How can a small helical binder cover a patch of aromatic and aliphatic side chains that offers few polar groups to hold on to? That is the problem posed by this site on an SRPBCC family protein from Candidatus Woesearchaeota. All structures and binding effects described here are computed predictions, and none has been measured.

Target sequence: MAILAASFRVKNKGTFDLKGLYEYLHLWVVEEGYASLSDPEFPEVFHSQHEFGKGLKEHIIWWRLERVPEKNNYYKYEIDLDWRTVAIKDVEIVYQGKKLKLANGELEISVYARIVPDYKGTWSKHWLLKHFNTLYWKVIMKSNFEKHKLELYREAYRLQETIKEYWKLMPGTEEPEHDVGFWPQEGIGE

Starting minibinder, 64 residues: GYEEALDEIERLIDEVARQGPGSEDAIELVKERLLEAYRAARSEEERELFARRMLRAWERQLAA

Folding the sequences together gives this model.
């Protein structure tokens, strides 16, 4: 059983660096402990691309993230990112004498953050404790559950801020700290 | 007092564990008593005691 801690949707329309955002969020996922760089397929469980006439593309991409908080054997955090694009076409612009390869179209990222009690099934598989599992996390340990749920809620909205800040900086980042196309943004001021 | 009420609930849990599978009526009684004790707590100190005692009881059952 998974309980929703946070959900939101970020939508943008226009010209933007789709590949850059994808790579940036993948780094966020690794830095926050939801995946490892050595296995980049872990966060992405579905990727669909359809191309129509005139080079217009549509994407459906699903990321399924999970991690276990430290010093905890009862709760797991899950974050789902559902990417959806409409009418994406490759565009090239000139900015300060440089050609930038961008995307024009619509992008929507839907995020669902869920907390999972008894993620190992230890209580639900026990002949006696299975009858008390809900009472345990909903009532007896309610403050502990709410603490974990709030932690996940805050993390989810830090992800939202990360996405929004990336949009504000593109292509309007005047002084990127990196020489080429890479904008690592670690945890926005928590 | 409150502590004695929790001692009685822990005893009931141990008794249900001894009865084994098929103790549905006894399990429901324990659930009712746990909810009553939870609602009867009048201070943060009593709520913490309730949580610690119930965790202790559950950990005994996991270890068994």
């Amino acid at each position: 059983m998974a309980i929703l801690a946070a959900s939101f949707r970020v939508k943008n329309k226009g010209t933007f660096d789709l590949k850059g955002l994808y790579e940036y969020l993948h780094l966020w996922v690794v830095e926050e402990g939801y995946a490892s760089l050595s296995d980049p397929e872990f966060p992405e469980v579905f990727h669909s691309q359809h191309e129509f006439g005139k080079g217009l593309k549509e994407h459906i991409i699903w990321w399924r993230l999970e991690r276990v908080p430290e010093k905890n054997n009862y709760y797991k955090y899950e974050i789902d990112l559902d990417w959806r694009t409409v009418a994406i076409k490759d565009v090239e612009i000139v900015y300060q004498g440089k050609k930038l390869k961008l995307a024009n179209g619509e992008l929507e990222i839907s995020v669902y953050a869920r907390i999972v009690p008894d993620y190992k099934g230890t209580w639900s598989k026990h002949w006696l404790l299975k009858h008390f599992n809900t009472l345990y996390w909903k009532v007896i340990m309610k403050s502990n559950f709410e603490k974990h749920k709030l932690e996940l809620y805050r993390e989810a909205y830090r992800l939202q801020e990360t996405i929004k800040e990336y949009w504000k900086l593109m292509p309007g980042t005047e002084e990127p700290e990196h020489d080429v196309g890479f904008w690592p943004q670690e945890g926005i001021g928590e | 007092g409150y502590e004695e009420a929790l001692d009685e609930i822990e005893r009931l849990i141990d008794e249900v564990a001894r009865q084994g599978p098929g103790s549905e009526d006894a399990i429901e009684l324990v659930k009712e008593r746990l909810l009553e004790a939870y609602r009867a707590a009048r201070s943060e100190e009593e709520r913490e005691l309730f949580a610690r005692r119930m965790l202790r009881a559950w950990e005994r059952q996991l270890a068994a």

Each variant makes one mutation in the best design so far and is compared with it.

## Phenylalanine at 58

The binder's Trp58, in helix 3, rests against the target's Trp123, Leu129, Phe132 and Tyr136. What happens with phenylalanine in place of Trp58?

Predicted binding is much stronger, and the mutation is kept. The new ring retains Trp123, Leu129 and Phe132 on the target and trades Tyr136 for Ile140. A smaller nonpolar side chain probably fits this hollow more comfortably than the bulky indole.

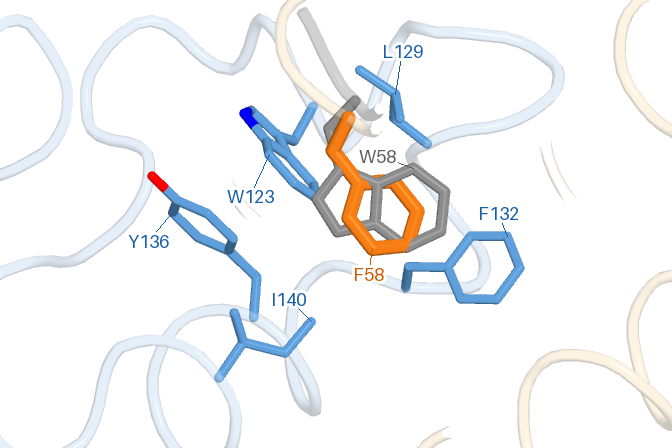
Phenylalanine (orange) in place of Trp58 (gray), with the target's Trp123, Leu129, Phe132, Tyr136 and Ile140 in blue. Here and below, any dashes link polar atoms that lie close in one sampled model; the description keeps to bonds found in a majority of the models.

## Alanine at 31

Lys31, in binder helix 2, lies along the target's His131, Phe132 and Leu135 and hydrogen-bonds to the His131 backbone. What does alanine in place of Lys31 do?

It weakens predicted binding, so lysine stays. Alanine loses the hydrogen bond and only grazes the target's Phe132 and Leu135, which may account for the cost in this particular design.

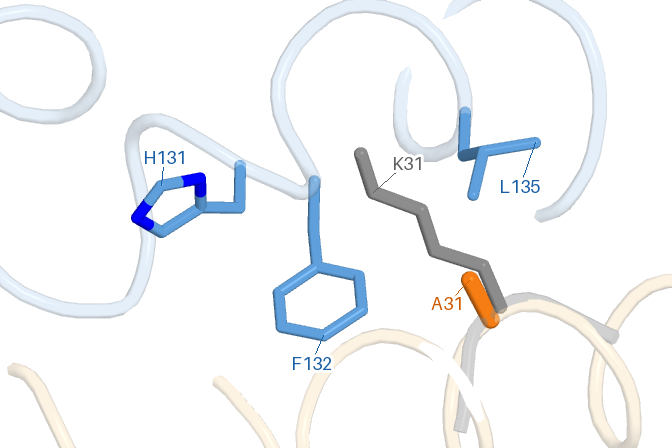
Alanine in place of Lys31, with the target's His131, Phe132 and Leu135.

## Phenylalanine at 34

The binder's Leu34, in helix 2, meets the target's Phe132 and Ile140. How does phenylalanine in place of Leu34 fare?

Predicted binding is weaker, and leucine is retained. The ring keeps the target's Ile140 but exchanges Phe132 for Leu135. Binder Lys31 and Leu35 lose target Leu135, and binder Phe50 loses Ile140, although binder Gln61 gains target Leu128 and Leu129. The larger side chain seems to displace its neighbours.

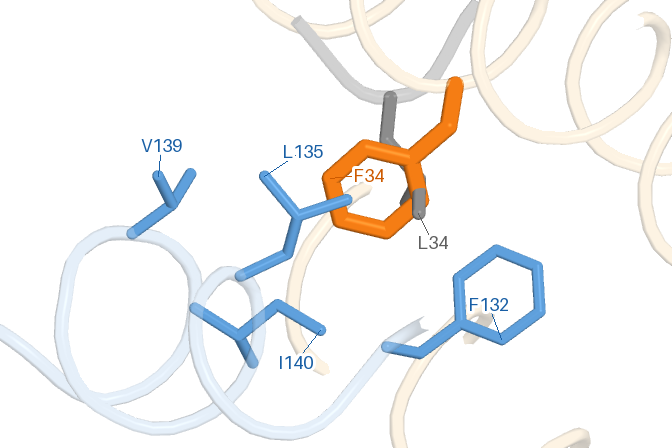
Phenylalanine in place of Leu34, with the target's Phe132, Leu135, Val139 and Ile140.

## Glutamate at 16

Val16, in binder helix 1, only brushes the target's Trp127 and Leu128. Does glutamate in place of Val16 matter?

The variant is set aside because predicted binding is weaker. Glutamate makes the same faint contacts, while binder Ile27 loses target Leu128 and binder Gln61 gains target Leu129. A charge may be unwelcome beside these nonpolar groups.

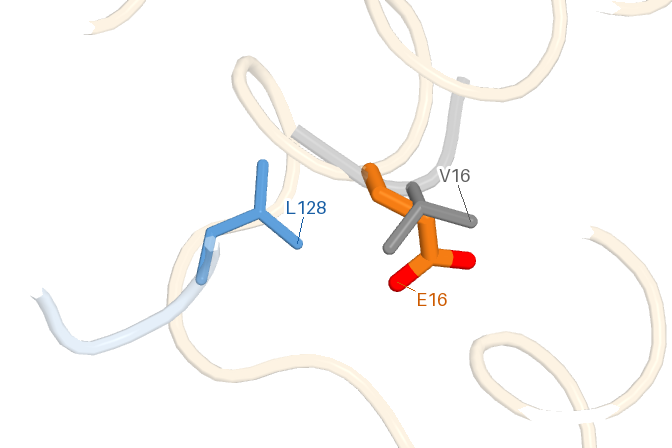
Glutamate in place of Val16, with the target's Leu128.

## Arginine at 55

In helix 3, the binder's Leu55 sits against the target's Tyr136 and Met141. What follows from arginine in place of Leu55?

Binding is predicted to be stronger, and arginine is carried forward. It touches the same residues, so the contacts do not explain the gain. Possibly its long stem preserves the packing while its charged tip suits the surrounding water.

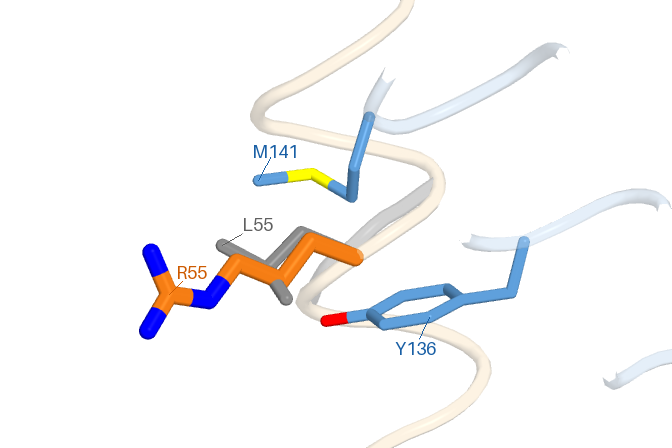
Arginine in place of Leu55, with the target's Tyr136 and Met141.

## Leucine at 27

Ile27, in binder helix 2, touches the target's Leu128, His131 and Phe132. What is the effect of leucine in place of Ile27?

Predicted binding is about the same, so isoleucine stays. Leucine keeps the target's His131 and Phe132 but gives up Leu128, a contact that appears dispensable.

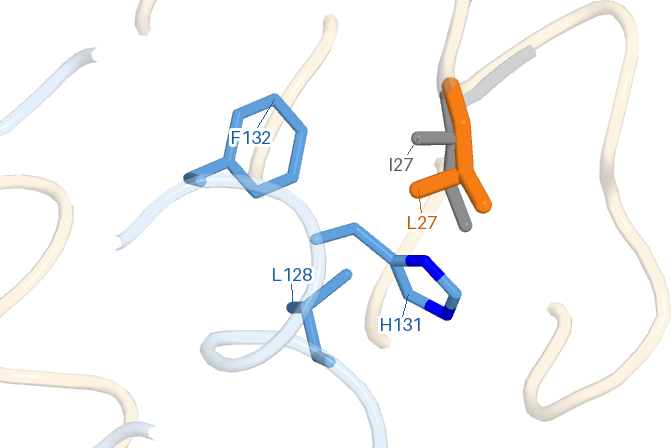
Leucine in place of Ile27, with the target's Leu128, His131 and Phe132.

## Leucine at 59

The binder's Glu59, in helix 3, just reaches the target's Tyr136. How does the design respond to leucine in place of Glu59?

It shows stronger predicted binding, and the mutation is kept. Leucine lightly touches the target's Trp123 and Tyr136, and binder Leu62 now meets target Thr122. A nonpolar residue that favors helices plausibly suits this aromatic edge better than a carboxylate.

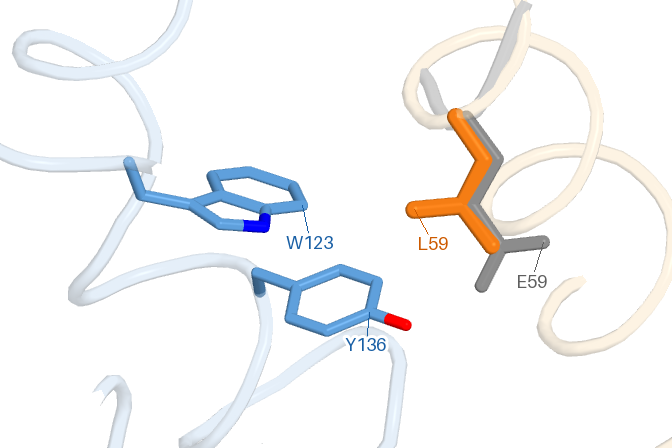
Leucine in place of Glu59, with the target's Trp123 and Tyr136.

## Threonine at 51

Ala51, in binder helix 3, makes glancing contact with the target's Ile140 and Met141. What comes of threonine in place of Ala51?

Predicted binding hardly changes, and alanine remains. Threonine forms a hydrogen bond to the backbone of target Ile140, but that may only repay the cost of taking water away from both partners.

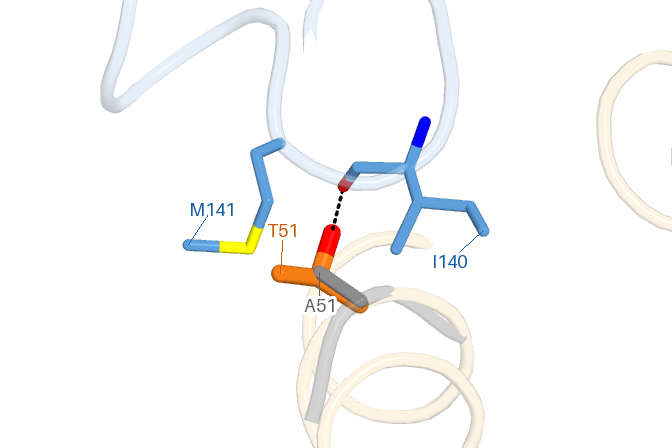
Threonine in place of Ala51, with the target's Ile140 and Met141.

## Proline at 59

The binder's Leu59 skims the target's Trp123 and Tyr136 from helix 3. What happens with proline in place of Leu59?

Predicted binding is much weaker, so leucine stays. Proline sits more closely against both target rings, and binder Leu62 gains target His126, while binder Leu35 loses target Val139. The likely trouble lies in the backbone: proline lacks the amide hydrogen needed for helical hydrogen bonding and may distort helix 3.

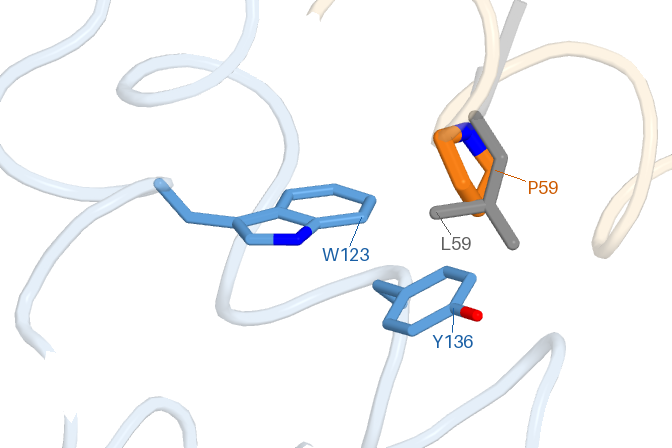
Proline in place of Leu59, with the target's Trp123 and Tyr136.

## Leucine at 55

Arg55, in binder helix 3, leans on the target's Tyr136 and Met141. With binder Leu59 now present, what does leucine in place of Arg55 do?

The reversal gives weaker predicted binding, and arginine is retained. The contacts are again unchanged and offer no explanation, but the preference for arginine holds with either glutamate or leucine at binder position 59.

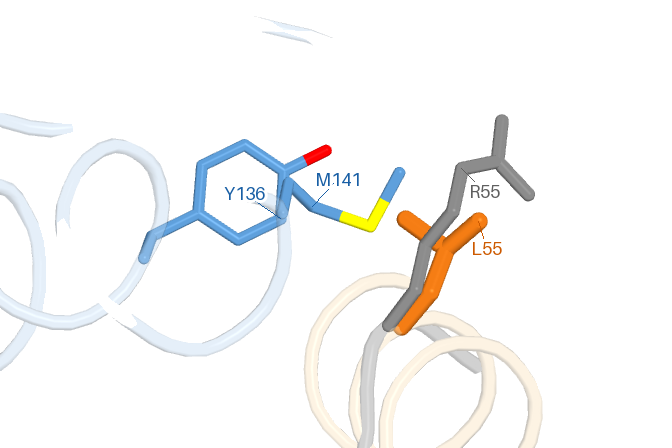
Leucine in place of Arg55, with the target's Tyr136 and Met141.

## Isoleucine at 38

The binder's Tyr38, in helix 2, touches the target's Val139 and hydrogen-bonds to its Lys142. How does isoleucine in place of Tyr38 compare?

There is little difference in predicted binding, and tyrosine stays. Isoleucine keeps target Val139 without the hydrogen bond, while binder Leu35 and Phe50 both lose Val139. The bond probably adds little because water can also satisfy the lysine.

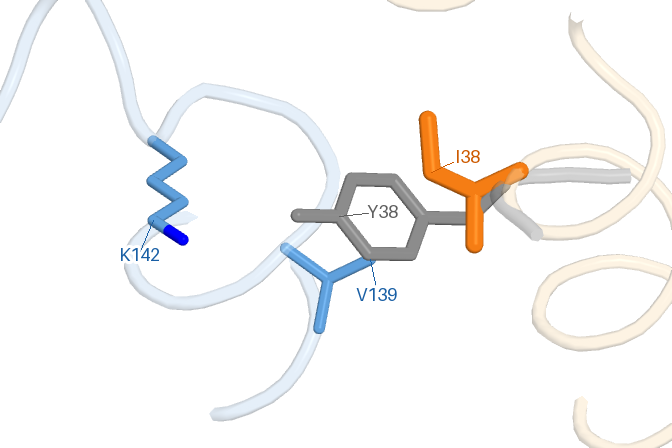
Isoleucine in place of Tyr38, with the target's Val139 and Lys142.

## Valine at 27

From helix 2, the binder's Ile27 still contacts the target's Leu128, His131 and Phe132. What about valine in place of Ile27?

Predicted binding stays roughly level, and the mutation is not kept. Valine holds the target's His131 and Phe132 but misses Leu128, and binder Leu35 loses target Val139. Together with the leucine variant, this suggests that several aliphatic shapes serve here.

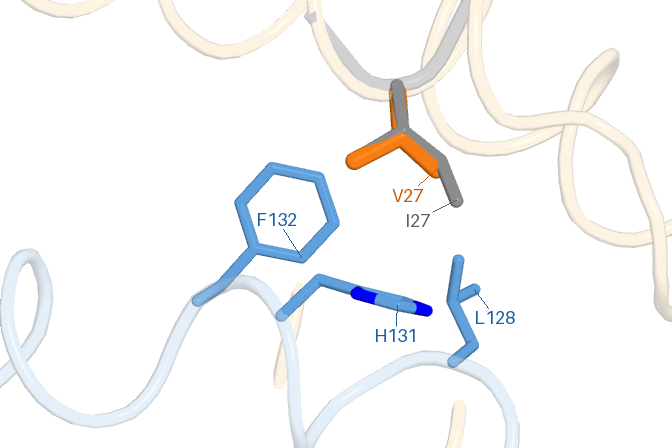
Valine in place of Ile27, with the target's Leu128, His131 and Phe132.

## Glutamine at 21

Pro21, in a binder loop, lies against the target's Trp127. Does glutamine in place of Pro21 make a difference?

Binding is predicted to be much the same, so proline remains. Glutamine only grazes the target's Trp127, and binder Ile27 loses target Leu128. Close packing from this loop appears to contribute little.

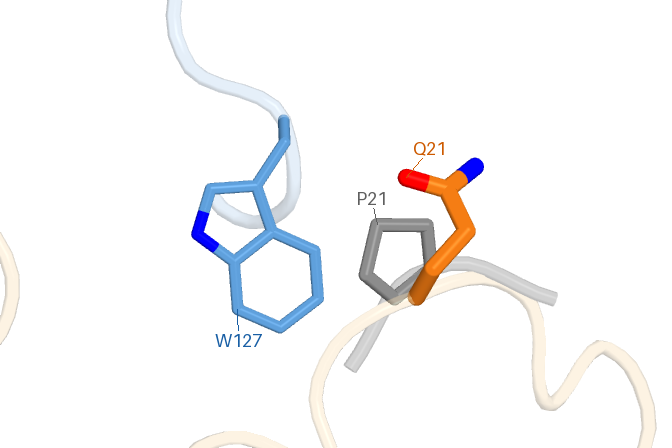
Glutamine in place of Pro21, with the target's Trp127.

## Alanine at 31, revisited

In helix 2, binder Lys31 still hydrogen-bonds to the backbone of target His131 and touches His131, Phe132 and Leu135. What does alanine in place of Lys31 do now that the binder carries Arg55 and Leu59?

This time predicted binding is essentially unchanged, and lysine stays. Alanine again loses the hydrogen bond and only brushes the target's Phe132 and Leu135, so the contacts do not explain the differing outcomes. The helix 3 mutations may together cushion the loss.

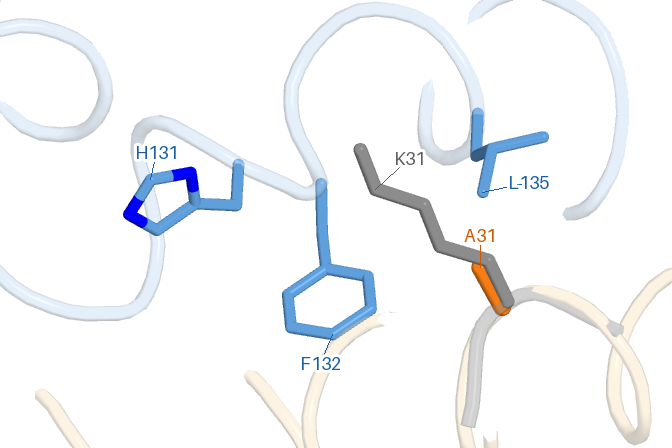
Alanine in place of Lys31, with the target's His131, Phe132 and Leu135.

## Methionine at 58

The binder's Phe58, in helix 3, nestles among the target's Trp123, Leu129, Phe132 and Ile140. What results from methionine in place of Phe58?

Predicted binding is about equal, and phenylalanine is retained. Methionine reaches the same target residues, which suggests that this hollow selects for nonpolar bulk of suitable size more than for an aromatic ring.

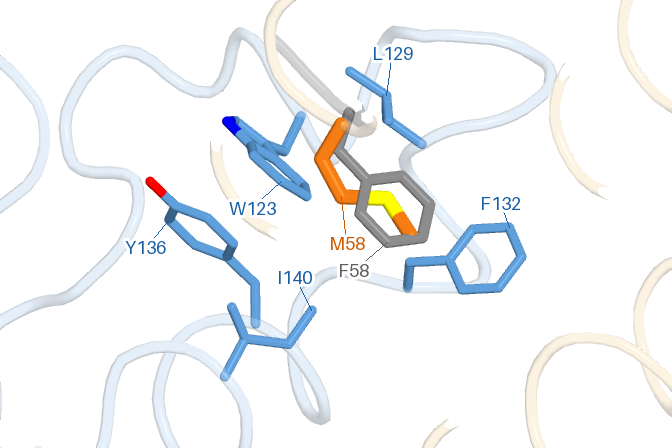
Methionine in place of Phe58, with the target's Trp123, Leu129, Phe132, Tyr136 and Ile140.

## What the predictions favor

The best design overall has phenylalanine in place of Trp58, arginine in place of Leu55 and leucine in place of Glu59. Its predicted binding is much stronger than that of the start, and its interface is modelled with confidence.

Final sequence: GYEEALDEIERLIDEVARQGPGSEDAIELVKERLLEAYRAARSEEERELFARRMRRAFLRQLAA

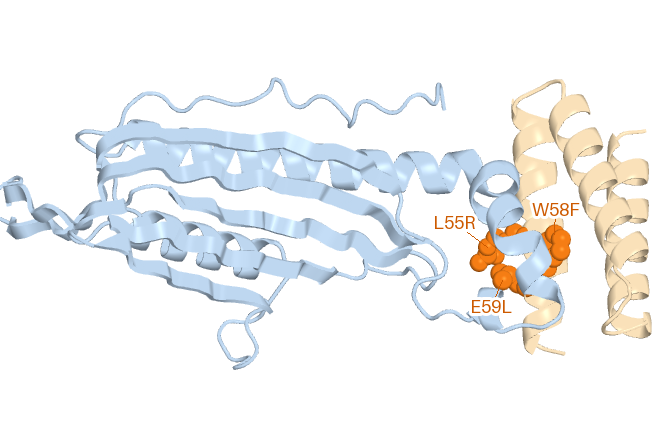
The whole final complex, with the target pale blue, the binder pale orange and the side chains that differ from the start as orange spheres.

The predictions favor a largely nonpolar binder face built from helices 2 and 3. On helix 2, Ile27, Val30, Lys31 and Leu34 gather around the target's Phe132, while binder Leu35 and Tyr38 reach target Val139. On helix 3, Phe50, Met54 and Phe58 cover the target's Ile140, and binder Gln61 and Leu62 meet target Leu129.

On the binder, position 58 does best with phenylalanine or methionine, 55 with arginine, and 34 and 59 with leucine. Position 27 accepts isoleucine, leucine or valine, and positions 21, 38 and 51 tolerate the alternatives tried. Lysine is the safer choice at 31, although its benefit depends on the rest of the design.

The predictions argue against oversized rings (tryptophan at 58, phenylalanine at 34), glutamate beside the nonpolar patch at 16 or 59, and proline within helix 3 at 59. An extra contact or hydrogen bond alone does not ensure stronger predicted binding.